Client: The target is a DUF6950 family protein from Caulobacteraceae, possibly a single domain of it.

Target sequence: MLDRFLEEATARRFRDGEWDCQLFPAEWVLRVTGLDPAAEWRGRYSTALGRERILKRGGGPLAVMTKGAESVGLQRTSEPKRGDIGLIRVGGRHYGAVCLGGLWAVATSKGLAAVKPDEVERAWGGAAWLSS

Starting antibody Fv, numbered sequentially along each chain: VH: EVKLVESGGGLVKPGGSLKLSCAASGFDFSYYSMSWVRQSPEKRLEWVAEVKAFSNITYYPDTVTGRFTISRDNAKNILYLEMSSLRSEDTAMYYCTRLDIGFPESISADYWGQGTLVTVSA VL: DILLTQSPASLSASVGETVTITCRASENVGDDLAWYQQKQGKSPQLLVYNAYNLAEGVPSRFSGSGSDTQFSLKINTLQPEDFGTYYCQHSDEKPFTFGGGTKLEIK

A model of the two together, with the target as the first chain:
């Protein structure tokens, strides 16, 4: 399931509010669970500035992502596995990401990338991931 | 250790065809976009093909569109370049490269093979 | 296509000197510029990405700077192993293109 999702993600065009670095892990969770951790803010912005305003209003990217992950029943993990989601930091910036194992997948304006993060600020998974 | 090893170069007449291979090891091959870069006898560098990470989506510059085909076999960790309708200006050293996204968003070839020489001559 | 113009085309300098190589883009490429070093008989190697970030293992005497249309690669305290040809490359849009190269000769 994850490999097919990543293949499909490569064809997606980066677009704030529809497909971006914050929505990418939410799309994966939606695919696996049928529940949208981004339901409250999906489609509420169309620019990078709009995205930043929503994140600021929500208390920053960690708070927003935590609320979203908890709203669909994901649990915090300190040992992320393939298919878990997280908030990572690379080059001083935060990204929503999907764990690949040793690397993390991130949607960027230049495409889908696998990266080794400077830091995994927080990660979430759940018993539902046993199927993936 | 990341390793890229090209093969399949040689001498070919104009109008001919050739298939290059690149054996990749030391990294998760399917997670990286891969490319071919050529270097002319005048030492000019040119990107001639790219295949995206996680997929078989490809890009070509106008100089080779319709004549070159890049492909990848993620199960075998092999990158290919099929070249047809070859011309004298296609004479070059052909390098297999791994592309990486340098944050915040530059794309660069962070690993290069040693190259395989293609000579197109009557 | 975006053209990258490197200058000078060739440069001679002595060990211990500081040299600067420039790259000018015909259109704004932001920070989407990389530098490569190619030693004689070898394949190119990445030195700098994102205009100013050193690739892993690159000595700190190398530095990249600039943005938009004007970029520089600076080599402080030139060492014998630094001679070769240097290329800039942009990744702002397809096709990605390279500069024509700057040959650095140590004398």
């Amino acid at each position: 399931m994850l490999d097919r999702f990543l293949e499909e993600a490569t064809a997606r065009r980066f677009r704030d509010g529809e497909w971006d670095c914050q929505l990418f892990p939410a799309e994966w969770v939606l695919r696996v669970t049928g529940l949208d951790p981004a339901a409250e803010w999906r489609g509420r912005y169309s620019t990078a500035l709009g995205r930043e305003r929503i994140l600021k209003r929500g208390g920053g990217p960690l708070a927003v992502m935590t609320k979203g992950a908890e709203s669909v029943g994901l649990q915090r993990t300190s040992e992320p596995k393939r298919g878990d989601i997280g908030l990572i930091r690379v080059g001083g910036r935060h990204y929503g990401a999907v764990c690949l194992g040793g690397l993390w997948a991130v949607a960027t304006s230049k495409g889908l990338a696998a990266v080794k993060p400077d830091e995994v600020e927080r990660a979430w998974g759940g018993a539902a991931w046993l199927s993936s | 250790e990341v390793k890229l090893v090209e093969s399949g170069g040689g001498l070919v007449k104009p109008g001919g065809s050739l298939k290059l291979s690149c054996a990749a090891s030391g990294f998760d091959f399917s997670y990286y976009s891969m490319s071919w870069v050529r270097q002319s006898p005048e030492k000019r560098l040119e990107w001639v093909a790219e295949v995206k990470a996680f997929s078989n989506i490809t890009y070509y510059p106008d100089t080779v569109t319709g004549r070159f085909t890049i492909s990848r076999d993620n199960a075998k960790n092999i990158l290919y370049l099929e070249m047809s309708s070859l011309r004298s200006e296609d004479t070059a050293m052909y390098y297999c490269t791994r592309l990486d996204i340098g944050f915040p968003e530059s794309i660069s070839a962070d690993y290069w093979g040693q190259g395989t020489l293609v000579t197109v001559s009557a | 296509d975006i053209l990258l113009t490197q200058s000078p085309a060739s440069l001679s300098a002595s060990v211990g000197e500081t040299v600067t190589i420039t790259c000018r883009a015909s259109e704004n490429v932001g920070d989407d510029l990389a530098w490569y070093q190619q030693k004689q008989g070898k394949s190119p190697q990445l030195l700098v990405y994102n205009a100013y970030n050193l690739a892993e293992g690159v000595p700190s005497r190398f530095s990249g700077s600039g943005s938009d249309t004007q970029f520089s690669l600076k080599i402080n305290t030139l060492q014998p192993e630094d001679f070769g040809t240097y290329y800039c490359q942009h990744s702002d849009e397809k096709p990605f293109t390279f500069g024509g190269g700057t040959k650095l000769e140590i004398k």

Consultant: Every structure and effect discussed here is computed, and none rests on a binding measurement.

Client: The first candidate has VH Tyr31Phe and VH Ile57Thr. What happens?

Consultant: VH Tyr31 hydrogen-bonds to target Arg82 and lies against Leu100, Leu103 and Ala114, while VH Ile57 touches target Thr10 and Ala11. The pair is predicted to weaken binding, and the complex cannot be placed reliably. Losing the tyrosine hydroxyl or the isoleucine's nonpolar bulk could be responsible.

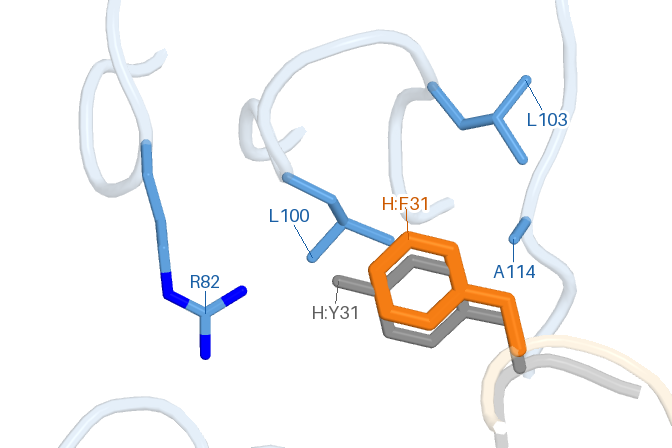
VH Tyr31Phe beside target Arg82, Leu100, Leu103 and Ala114, with the old side chain gray, the new one orange and target residues blue. Throughout, dashed lines are the polar contacts of just the one model drawn; the discussion ignores those that don't recur across predictions.

Client: What about VH Tyr31Met with VH Pro104Leu?

Consultant: Besides the same tyrosine, this replaces a proline resting on target Arg93. The calculation disfavors it and yields no trustworthy arrangement. Methionine lacks the ring and hydroxyl, and removing proline may loosen CDR-H3.

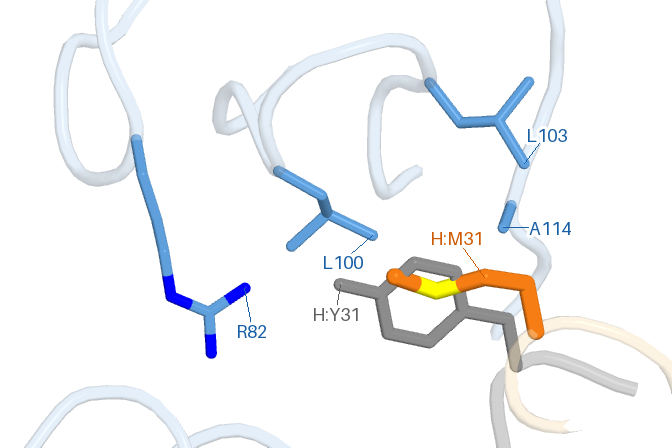
VH Tyr31Met with target Arg82, Leu100, Leu103 and Ala114.

Client: And VH Tyr31Lys with VH Ile101Leu?

Consultant: VH Ile101 contacts target Lys110 and Ala113, and VH Tyr31 covers the patch by Arg82. The result is a large predicted loss, with the binding position uncertain. A positive charge beside an arginine and leucines plausibly fits badly, though the substitutions are not separated.

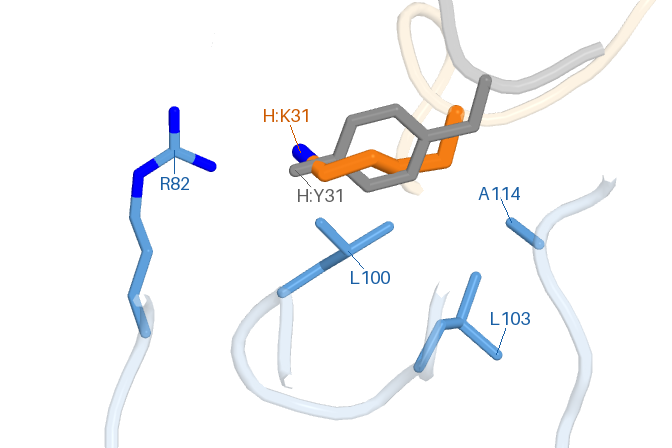
VH Tyr31Lys with target Arg82, Leu100, Leu103 and Ala114.

Client: How do VH Ala53Leu and VH Phe54Ile fare?

Consultant: In CDR-H2, the Ala53 backbone hydrogen-bonds to target Thr10, and Phe54 touches target Leu6, Leu100 and Leu112. Together the substitutions are predicted to boost binding greatly, so this becomes the incumbent. VH Leu53 now meets target Thr10 and Ala113, and VH Ile54 lies along the helix at Leu6, Glu7 and Thr10. VH Ser55 gains a hydrogen bond to Thr10, and VH Ile101 reaches target Thr108. Redistributing the nonpolar bulk probably seats the loop better.

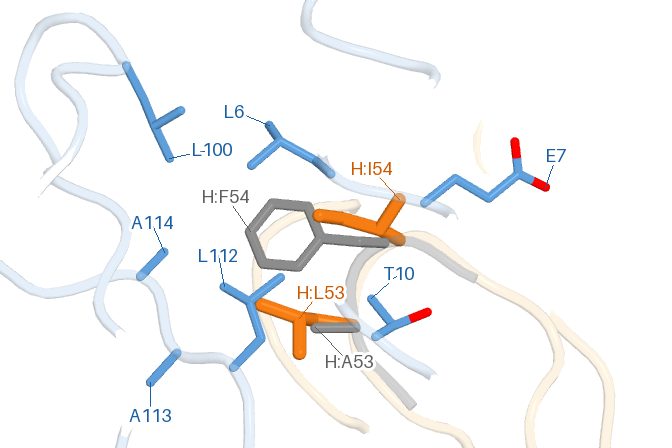
VH Phe54Ile and Ala53Leu with target Leu6, Glu7, Thr10, Leu100, Leu112 and Ala113.

Client: Next come VH Ser55Arg and VH Ile57Leu.

Consultant: Both old residues touch target Thr10, the serine through a hydrogen bond, and the isoleucine also touches Ala11. Predicted binding is essentially unchanged, so the incumbent stays. VH Arg55 keeps that bond and adds one to the target Glu7 backbone, while VH Leu57 retains only Ala11. At target Arg93, a salt bridge from VH Glu105 replaces the VH Pro104 contact. Gains and losses may cancel.

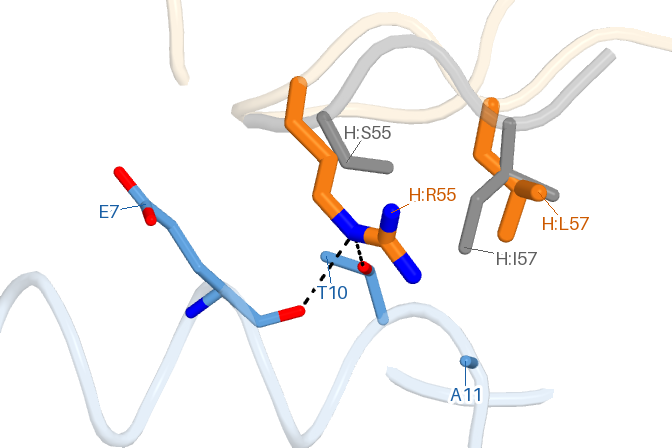
VH Ser55Arg and Ile57Leu with target Glu7, Thr10 and Ala11.

Client: What of VH Ile54Val and VH Phe103Ile?

Consultant: VH Ile54 lines the target helix, and VH Phe103 sits against target Val90, Tyr95 and Val115. This candidate is predicted to diminish binding. VH Val54 loses Thr10, and VH Ile103 trades its whole patch for target Gly91. The smaller side chains probably fill these surfaces less well.

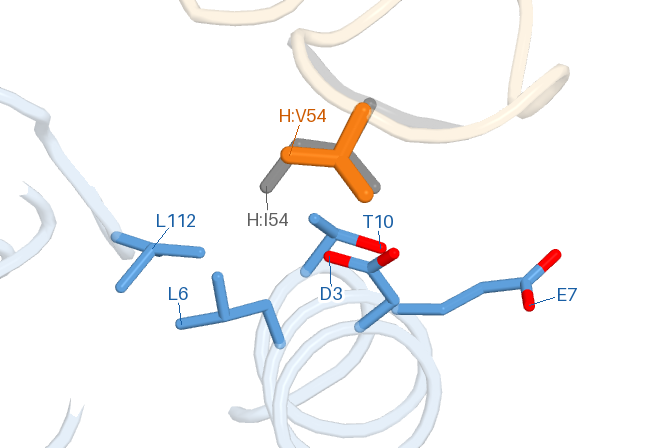
VH Ile54Val with target Asp3, Leu6, Glu7, Thr10 and Leu112.

Client: Suppose we take VH Pro104Ile and VH Glu105Leu.

Consultant: The proline touches target Arg93, while the glutamate hydrogen-bonds to target Tyr95 and Ser109 and rests on Thr108. The calculation strongly disfavors the pair, leaving no dependable model of the complex. Leucine's side chain cannot make those bonds, and the loop may also miss proline's rigidity.

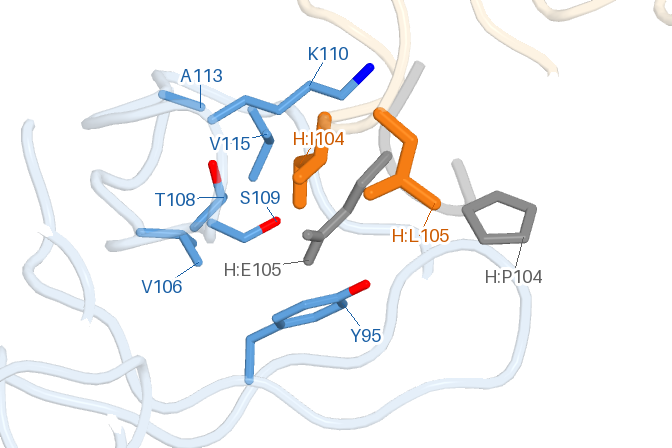
VH Glu105Leu and Pro104Ile with target Tyr95, Thr108, Ser109 and Lys110.

Client: And VH Leu53Phe with VL Asp92Glu?

Consultant: VH Leu53 fits against target Thr10 and Ala113, whereas VL Asp92 only grazes target Lys110. Binding is predicted to weaken sharply. The modelled placement is too uncertain to give contacts, but phenylalanine may be too bulky for the leucine's space.

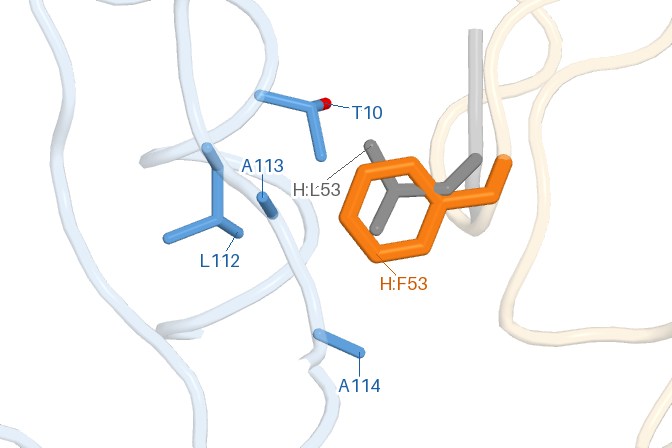
VH Leu53Phe with target Thr10, Leu112, Ala113 and Ala114.

Client: What do VH Phe103Met and VH Glu105Tyr do?

Consultant: They replace the ring on the target's Val90 patch and the glutamate bonded to target Tyr95 and Ser109. The prediction is about level, and the incumbent remains. VH Met103 covers Val90, Tyr95 and Val115 and adds target Thr108, suggesting that a long, flexible nonpolar chain can stand in for the ring. VH Tyr105 hydrogen-bonds to target Arg93 and, through its backbone, to Lys110, perhaps compensating for the lost bonds.

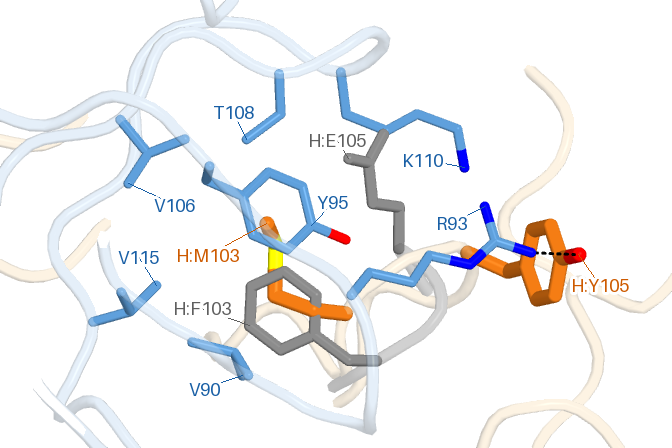
VH Phe103Met and Glu105Tyr with target Val90, Arg93, Tyr95, Thr108, Lys110 and Val115.

Client: How about VH Phe103Tyr with VH Ile107Thr?

Consultant: VH Phe103 occupies that same patch, and VH Ile107 leans on target Lys110. This is a predicted loss. Neither new residue holds a steady contact, and VH Ile101 and Pro104 lose target Thr108 and Arg93, respectively. Added hydroxyls may suit these nonpolar contacts poorly.

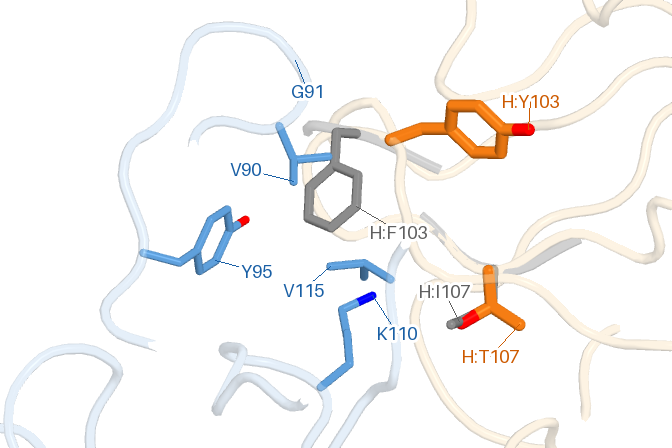
VH Phe103Tyr and Ile107Thr with target Val90, Gly91, Tyr95, Lys110 and Val115.

Client: What follows from VH Ile101Leu and VL Asp92Lys?

Consultant: VH Ile101 touches target Thr108, Lys110 and Ala113, and VL Asp92 is at the fringe of Lys110. The calculation favors this candidate, which becomes the incumbent. VH Leu101 keeps Thr108 and Lys110, and VL Lys92 stays marginal, so the contacts do not explain the gain. It does hint that VH Tyr31Lys was the trouble when paired with this leucine earlier.

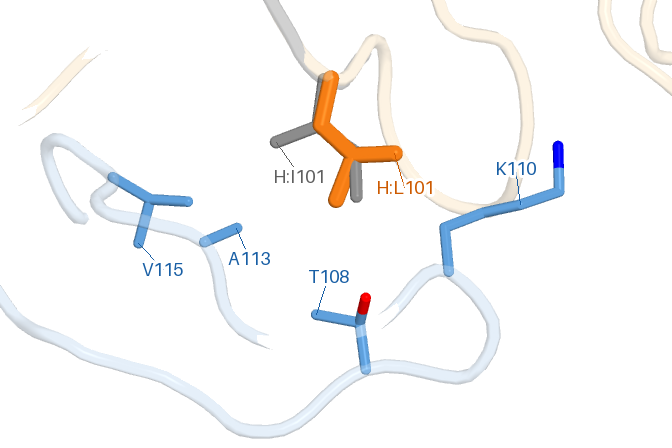
VH Ile101Leu with target Thr108, Lys110, Ala113 and Val115.

Client: Now consider VL Asn53Ile and VL Ser91Asp.

Consultant: VL Asn53 has no lasting target contact, while the VL Ser91 backbone hydrogen-bonds to target Lys110. The pair is predicted to strengthen binding and is carried forward. VL Asp91 keeps the backbone bond and adds a salt bridge to Lys110, and VH Glu105 engages target Tyr95 and Thr108 in this model. The charge pairing is a plausible reason, though VL Ile53, still without steady contact, could contribute indirectly.

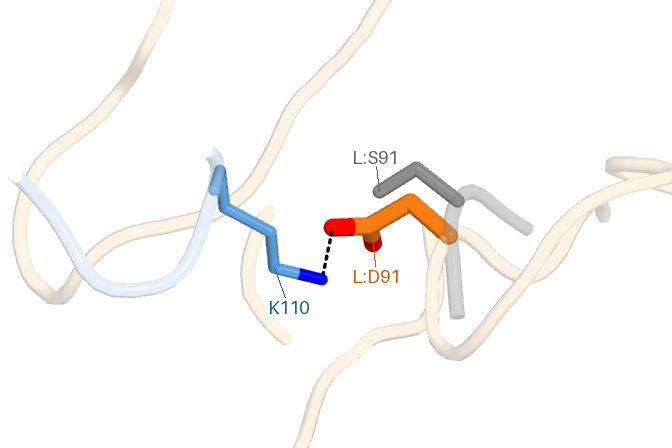
VL Ser91Asp with target Lys110.

Client: What about VH Glu105Ser with VL Asp32Glu?

Consultant: VH Glu105 bonds to target Tyr95 and Ser109, and VL Asp32 forms a salt bridge with target Lys110. Here the substitutions are predicted to diminish binding. VL Glu32 preserves the bridge, but VH Ser105 makes only a backbone bond to Lys110. Serine is probably too short to reach the glutamate's partners.

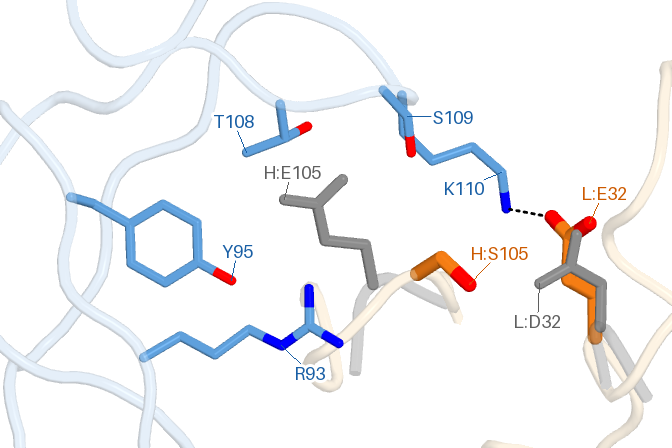
VH Glu105Ser and VL Asp32Glu with target Arg93, Tyr95, Thr108, Ser109 and Lys110.

Client: And VH Lys52Thr with VL Asp91Glu?

Consultant: VH Lys52 just brushes target Thr10 and Lys110, while VL Asp91 holds Lys110 by a salt bridge and a backbone bond. A large predicted loss follows. VH Thr52 only skims Thr10, and VL Glu91 keeps the backbone bond without the bridge. VH Ile54, Leu101 and Phe103 lose target Thr10, Lys110 and Tyr95, respectively. The longer acid may be misaligned, although the VH substitution could also shift the loops.

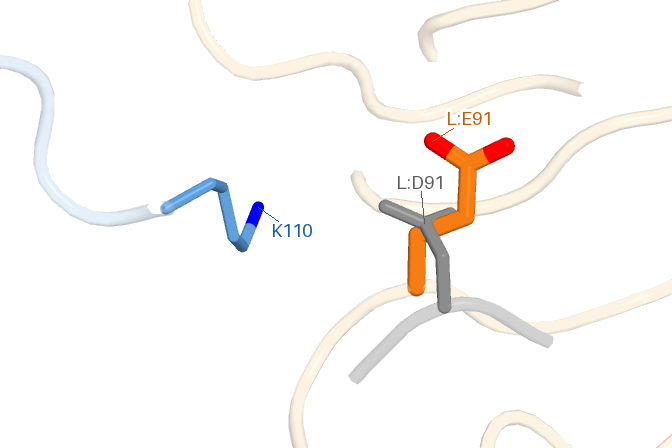
VL Asp91Glu with target Lys110.

Client: How do VH Tyr31Leu and VH Phe103Val compare?

Consultant: They remove the rings that meet the target's Arg82 and Val90 patches. The calculation disfavors them. VH Leu31 keeps target Leu100 and Leu103 but loses Ala114 and the Arg82 hydrogen bond, and VH Val103 has no stable contact. Both seem to lack the necessary reach.

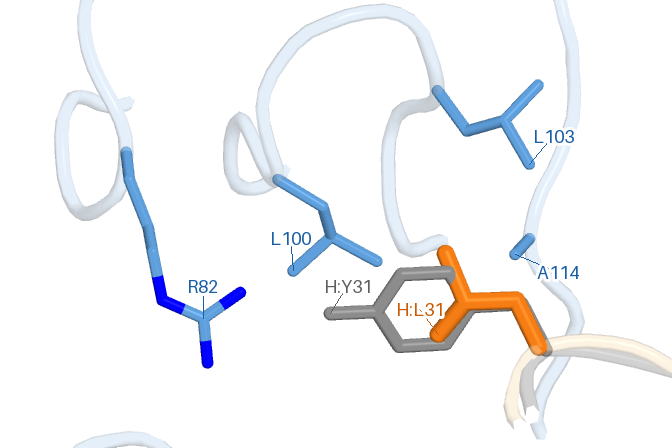
VH Tyr31Leu with target Arg82, Leu100, Leu103 and Ala114.

Client: What happens with VH Asp28Glu and VH Tyr32Phe?

Consultant: Neither old residue touches the target consistently. There is no appreciable predicted change, so the incumbent stands. Both new residues merely graze target Leu103, probably too lightly to matter.

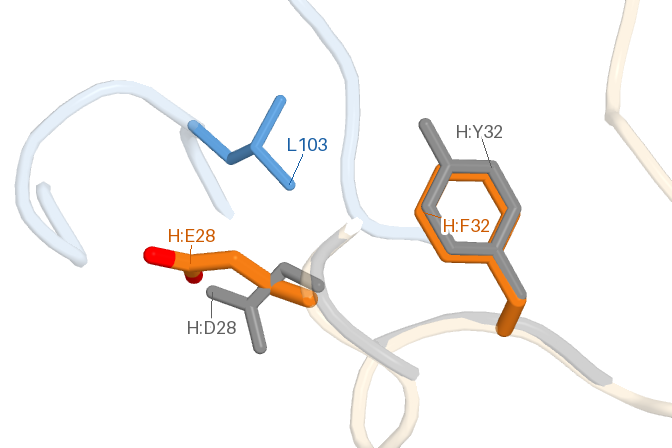
VH Asp28Glu and Tyr32Phe with target Leu103.

Client: Which design comes out best overall?

Consultant: The one carrying VH Ala53Leu, Phe54Ile and Ile101Leu with VL Asn53Ile, Ser91Asp and Asp92Lys. It is predicted to bind far better than the start, and its interface is modelled with confidence.

Final sequences: VH: EVKLVESGGGLVKPGGSLKLSCAASGFDFSYYSMSWVRQSPEKRLEWVAEVKLISNITYYPDTVTGRFTISRDNAKNILYLEMSSLRSEDTAMYYCTRLDLGFPESISADYWGQGTLVTVSA VL: DILLTQSPASLSASVGETVTITCRASENVGDDLAWYQQKQGKSPQLLVYNAYILAEGVPSRFSGSGSDTQFSLKINTLQPEDFGTYYCQHDKEKPFTFGGGTKLEIK

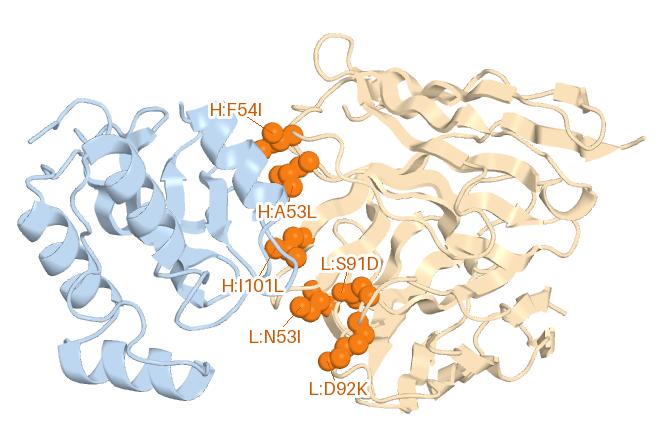
The final complex, with the target pale blue, the binder pale orange and side chains that differ from the start as orange spheres.

Client: So what does this target want from a binder?

Consultant: The predictions favor aliphatic side chains at VH 53, 54 and 57 against the target helix from Leu6 to Ala11, with a hydrogen-bonding residue at VH 55. They favor tyrosine at VH 31, which both bonds to target Arg82 and covers the nearby leucines. In CDR-H3, they favor phenylalanine, or possibly methionine, at 103 on target Val90, Tyr95 and Val115, proline at 104, and a long hydrogen-bonding side chain at 105. Target Lys110 is best served by VH Leu101 and Ile107 alongside it and by aspartates at VL 32 and 91.

They argue against replacing VH Tyr31, a ring at VH 53, a β-branched residue or tyrosine at VH 103, leucine or serine at VH 105, and a longer acid at VL 91. Since every candidate pairs its substitutions, these preferences for individual positions remain inferences.